User: The target is a putative quinol monooxygenase from Alphaproteobacteria. Its site spans helices, a strand and loops, and the binder is an antibody Fv.

Target: MPGTGGAWGRIRKHLTGRAMSDGEAKKIGLVAILTARAGSAAALKDALAAIIPGVRTEPGCLRYDMNVDVEDEHRVVMLEEWSSEAALEAHAQAPAFRSLAARFNELLEVVPVLMRLRLVTMP

Starting design: VH: QVQLKQSGPGLVAPSQSLSITCTVSGFGLFEVGVSWVRQPPGKGLEWLGVIRNNGNIYYNSALKSRLTISKDNSKSQVFLKMNSLQSEDTARYYCASRTIYDPAKVYWGQGTSVTVSA VL: DVLMTQSPLSLPVSLGDQASISCRSSQSLVDFEGDNLLEWYLQKPGQSPKLLIYKASNRASGVPNRFSGSGSGTDFTLKISRVEAEDLGVYYCFQTKSHIETFGGGTKLEIK

How should I read the comparisons?

Advisor: Each step is compared with the template, the best design so far. All structures and binding effects are computed, and would need experiments to confirm them. H: and L: mark the antibody's heavy and light chains, numbered sequentially, and unprefixed residues are the target's.

User: What comes of N to L at position H:53 with I to T at H:100?

Advisor: H:N53 hydrogen-bonds to the backbone of L114, while H:I100 rests against L114 and makes a backbone hydrogen bond with R116. The calculation strongly disfavors the pair. No reliable pose emerges, perhaps because leucine's side chain cannot hydrogen-bond and threonine offers less nonpolar surface.

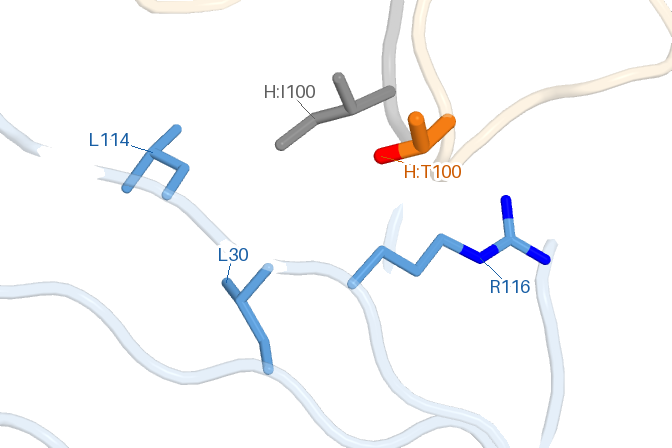
I to T at H:100, overlaid on the earlier pose near L30, L114 and R116, with the old side chain gray, the new orange and target residues blue. The close-ups each come from a single predicted structure, whose polar contacts are dashed; the text counts only contacts that most of the models share.

User: And G to D at position H:26 with G to R at H:28?

Advisor: Both CDR-H1 glycines only graze R98. These mutations are predicted to be harmful. In a shifted pose, H:D26 makes a backbone hydrogen bond with R98 and H:R28 bonds to the backbone of A101, gains that leave the result unexplained.

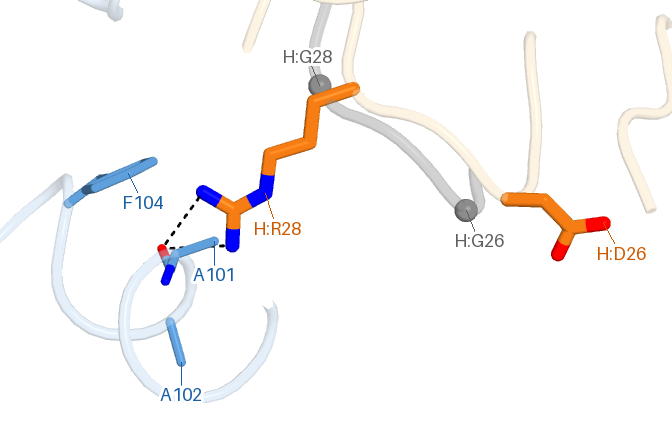
G to D at H:26 and G to R at H:28, with A101, A102 and F104.

User: What about P to S at position H:103?

Advisor: This CDR-H3 proline lies against E85. Serine is favored by the calculation and enters the template. It hydrogen-bonds to E85 through both backbone and side chain, and as the pose shifts H:G26 gains a backbone bond to R98. The likely advantage is that serine offers the acidic patch an amide hydrogen and a hydroxyl, both absent from proline.

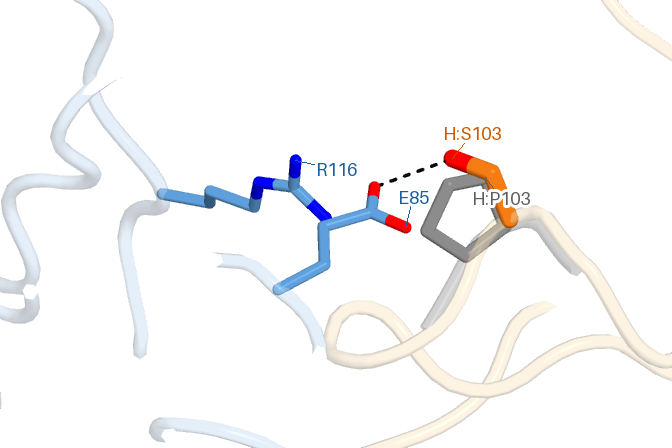
P to S at H:103, with E85 and R116.

User: Y to M at position H:101 with E to Y at L:33?

Advisor: H:Y101 nestles against L88, E89 and A92, and L:E33 forms a salt bridge with R118. The combination is predicted to be very harmful, leaving no dependable pose. Losing the ring, the charge or both could be responsible.

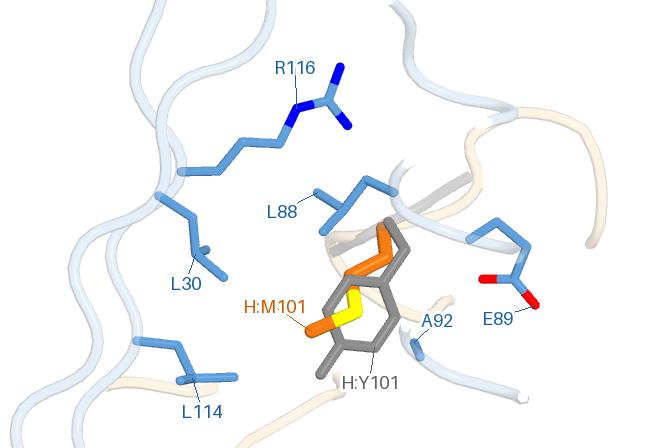
Y to M at H:101, near L88, E89 and A92.

User: Y to L at position H:101 with D to P at L:35?

Advisor: The tyrosine covers that same helical patch, and in this template L:D35 pairs with R118. This step is strongly disfavored, and the antibody cannot be placed with confidence. Leucine may substitute poorly for a flat ring, while proline removes a charge and could distort CDR-L1.

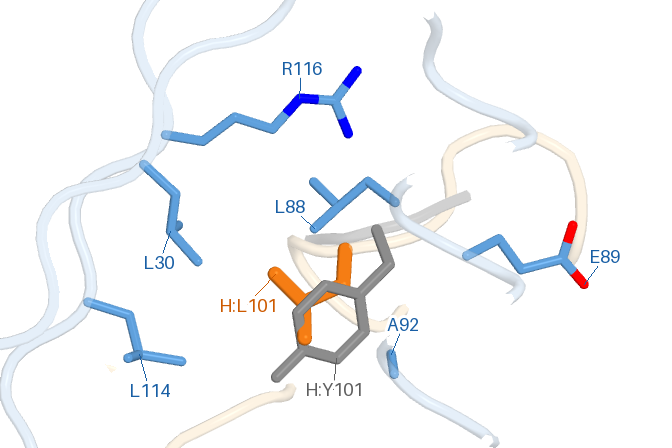
Y to L at H:101, near L88, E89 and A92.

User: How about Y to S at position H:101 with S to G at H:103?

Advisor: These residues supply the packing around L88 and the hydrogen bonds to E85. The calculation heavily disfavors the pair and settles on no trustworthy pose. Shrinking both side chains probably strips CDR-H3 of much of its hold.

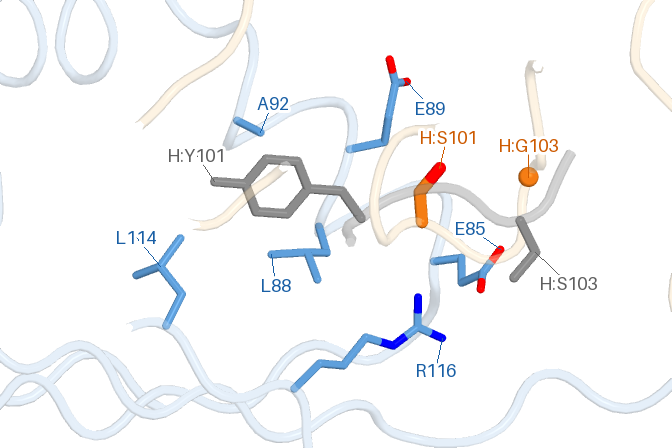
Y to S at H:101 and S to G at H:103, overlaid on the earlier pose near E85, L88 and A92.

User: What does D to R at position H:102 do?

Advisor: H:D102 touches E89, its negative charge close to those of E85 and E89. Arginine is predicted to be very harmful. It only brushes E85, and the altered pose separates H:I100 from L114 and breaks the backbone bond between H:S103 and E85. The charge looks suitable, but the long side chain may not fit.

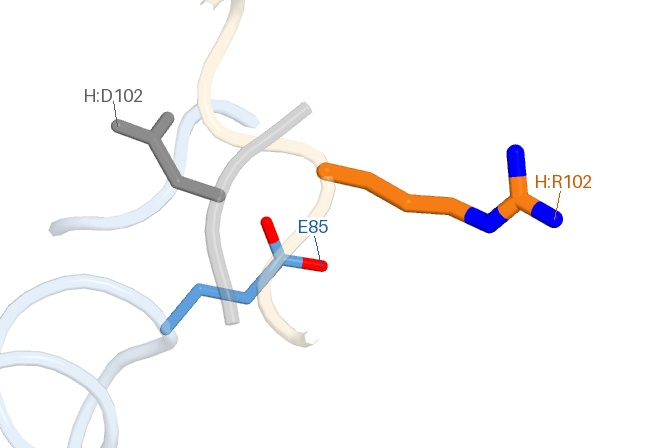
D to R at H:102 beside E85, with the old binder overlaid on the new pose.

User: G to I at position H:28 with D to K at H:102?

Advisor: The glycine scarcely reaches R98, and the aspartate sits by E85 and E89. The pair is strongly disfavored, with no credible pose. Lysine may share arginine's length problem, though isoleucine's effect cannot be separated out.

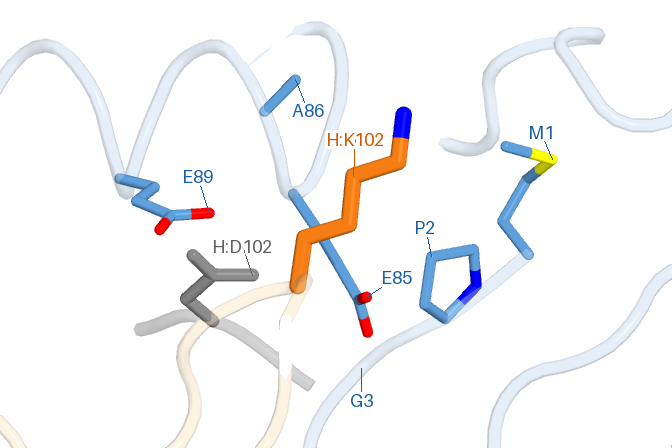
D to K at H:102, near E85, A86 and E89.

User: G to A at position H:28 with E to I at H:31?

Advisor: H:G28 skims R98, whereas H:E31 forms a salt bridge with it. The predicted harm is large, and the binding geometry is uncertain. Replacing that charge partner with a hydrocarbon is a plausible cause, although alanine may contribute.

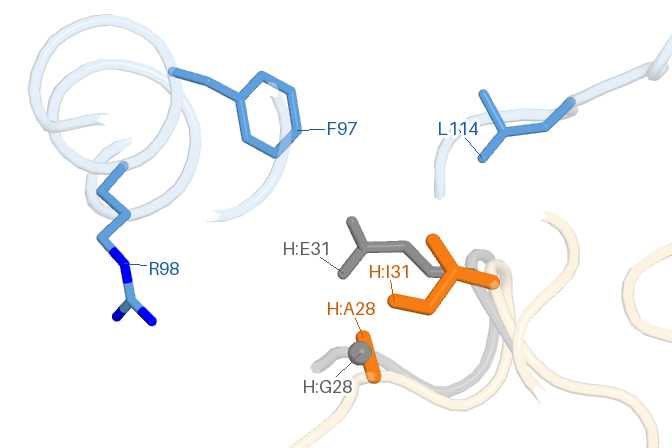
G to A at H:28 and E to I at H:31, with F97, R98 and L114.

User: What about Y to W at position H:101?

Advisor: Tyrosine contacts L88, E89 and A92. The calculation disfavors tryptophan. It keeps L88 and A92 and reaches L30, F97 and L114, but gives up E89, and H:G26 loses its bond to R98. The larger ring may gain nonpolar contact at the expense of the surrounding fit.

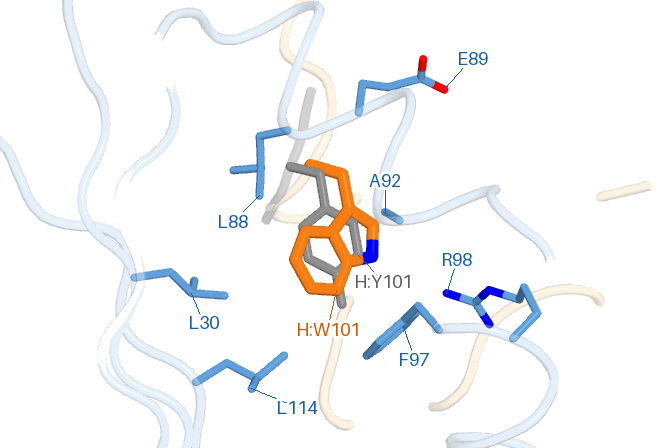
Y to W at H:101, among L30, L88, A92, F97 and L114.

User: Y to F at position H:101 with A to Y at H:104?

Advisor: H:Y101 sits on its helical patch, while H:A104 hardly meets E85. Together the mutations are predicted to be harmful. Both new residues keep the old contacts, but the pose moves and H:S103 loses its bonds to E85. Either the missing hydroxyl or the added bulk could be the cause.

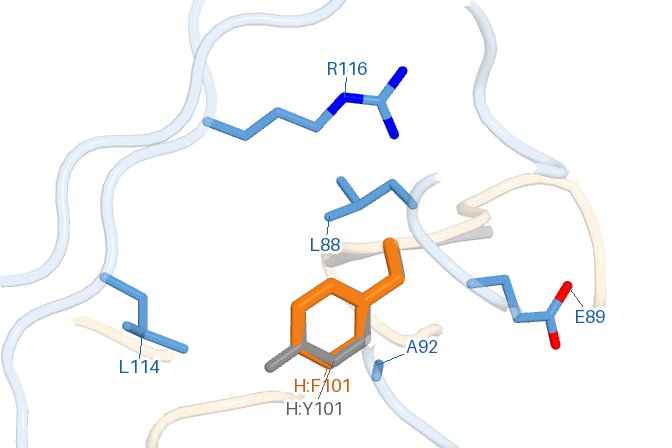
Y to F at H:101, near L88, E89 and A92.

User: D to H at position H:102 with E to D at L:33?

Advisor: H:D102 faces the acidic E85 and E89, and L:E33 pairs with R118. The calculation favors this step, so both mutations join the template. In an adjusted pose, histidine lies against both glutamates and hydrogen-bonds to E85. L:D33 keeps the salt bridge and adds a backbone hydrogen bond with K26. Relief of charge repulsion may help, but neither mutation is tested alone.

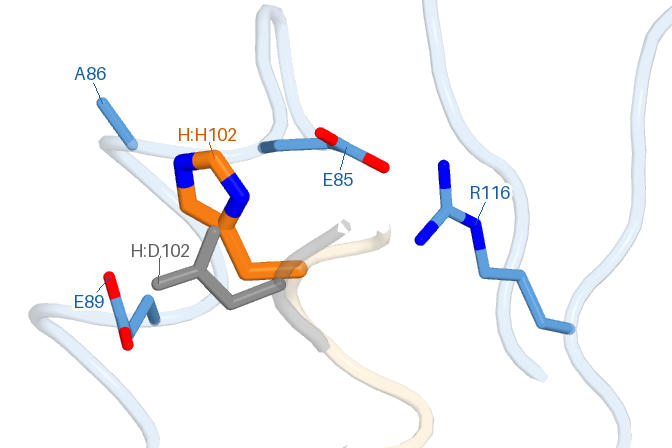
D to H at H:102, with E85, A86, E89 and R116.

User: S to H at position H:103 with K to Y at H:105?

Advisor: H:S103 bonds to E85, and H:K105 now forms a salt bridge with E89. Changing them is disfavored. H:H103 only grazes E85 and R116, H:Y105 makes no lasting contact, and H:H102 lets go of E85. The acidic patch seems to lose well-placed polar partners.

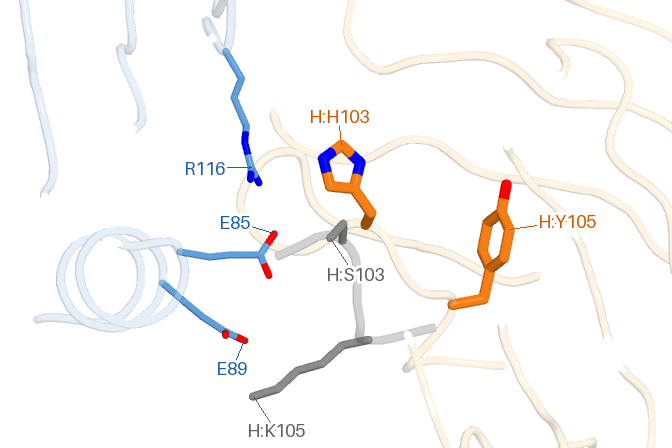
S to H at H:103 and K to Y at H:105, with E85, E89 and R116.

User: And G to F at position H:28 with K to R at L:55?

Advisor: Neither residue touches the target consistently in this template. The pair is predicted to be helpful and is carried forward. H:F28 lies across R98, A101 and A102, while L:R55 just brushes D22 and E85. With the pose shifted, L:D33 forms a salt bridge with K26 and L:Y54 hydrogen-bonds to D22. The ring plausibly covers exposed nonpolar helix surface, though either mutation could drive the gain.

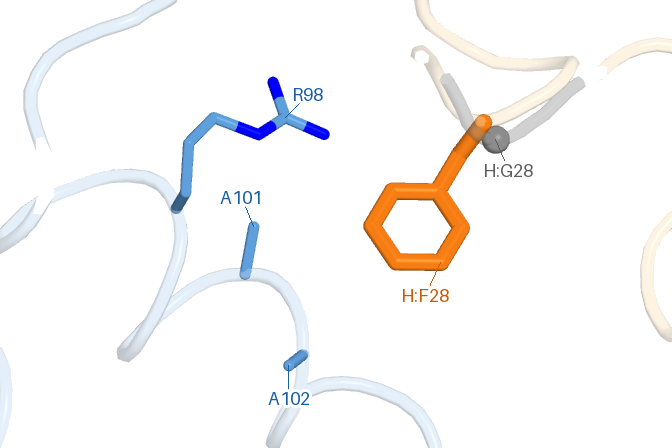
G to F at H:28, with R98, A101 and A102.

User: N to I at position H:53 with I to H at H:100?

Advisor: H:N53 bonds to the L114 backbone, and H:I100 holds L114 and R116. The calculation strongly disfavors this step. H:I53 touches L114 without the hydrogen bond, H:H100 moves to E85, and H:Y101 leaves its patch. Swapping polar and nonpolar character at these positions probably unseats the antibody from the strand.

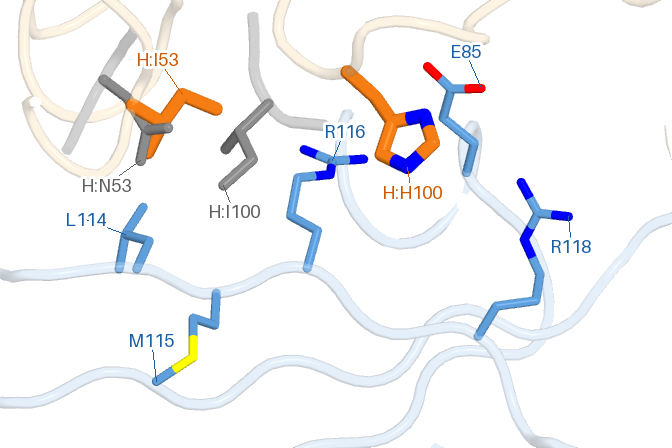
N to I at H:53 and I to H at H:100, near E85, L114 and R116.

User: Y to R at position H:101?

Advisor: Tyrosine covers L88, E89 and A92 and makes a backbone hydrogen bond with R116. Arginine is predicted to be very harmful. It finds no stable contact, and H:I100 loses its L114 packing and R116 bond as the pose changes. A flexible, charged chain apparently cannot replace the ring on this largely nonpolar patch.

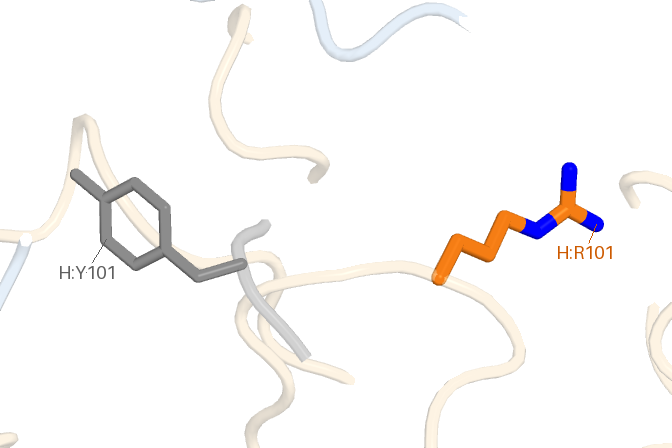
Y to R at H:101, with the old binder overlaid on the new pose.

User: What about K to Y at position H:105 alone?

Advisor: Lysine lies against E89 and pairs with its charge. The mutation is disfavored by the calculation. Tyrosine has no steady partner, and the shifted pose loses hydrogen bonds from H:S103 to E85 and from L:Y54 to D22. The salt bridge likely helps position the loop.

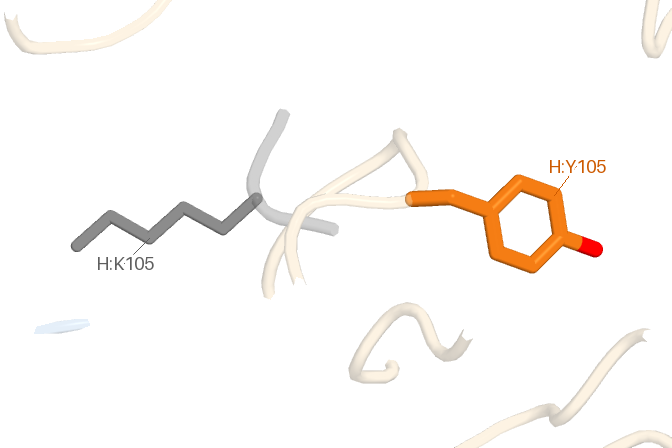
K to Y at H:105, with the old binder overlaid on the new pose.

User: Which design comes out best overall?

Advisor: The one carrying H:F28, H:H102, H:S103, L:D33 and L:R55. The calculation strongly favors it over the start and models its interface with confidence.

Final design: VH: QVQLKQSGPGLVAPSQSLSITCTVSGFFLFEVGVSWVRQPPGKGLEWLGVIRNNGNIYYNSALKSRLTISKDNSKSQVFLKMNSLQSEDTARYYCASRTIYHSAKVYWGQGTSVTVSA VL: DVLMTQSPLSLPVSLGDQASISCRSSQSLVDFDGDNLLEWYLQKPGQSPKLLIYRASNRASGVPNRFSGSGSGTDFTLKISRVEAEDLGVYYCFQTKSHIETFGGGTKLEIK

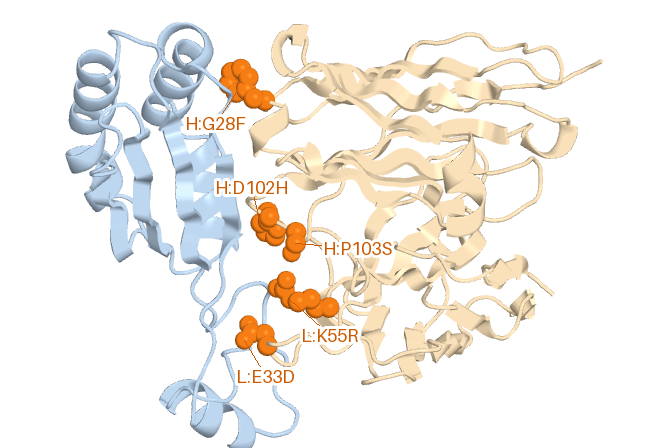
The final complex, with the target pale blue, the binder pale orange and mutated side chains as orange spheres.

User: So what does this target want from a binder?

Advisor: The predictions favor a nonpolar core, with tyrosine at H:101 over L88 and A92, isoleucine at H:100 on L114, and the unvaried H:F30 against F104, V111, P112 and L114. Beside it, H:N53 hydrogen-bonds to the strand's backbone.

At the acidic E85 and E89, they favor a small hydrogen-bond donor at H:103 and lysine at H:105. Histidine at H:102 and a ring at H:28 also appear suitable, though each is supported only within a pair. Acidic side chains meet the target's basic ones: H:E31 at R98, and L:D31, L:D33 and L:D35 around R118 and K26.

The predictions argue against replacing H:Y101, even with another aromatic, placing long positive side chains at H:102, or trading salt bridges for uncharged bulk.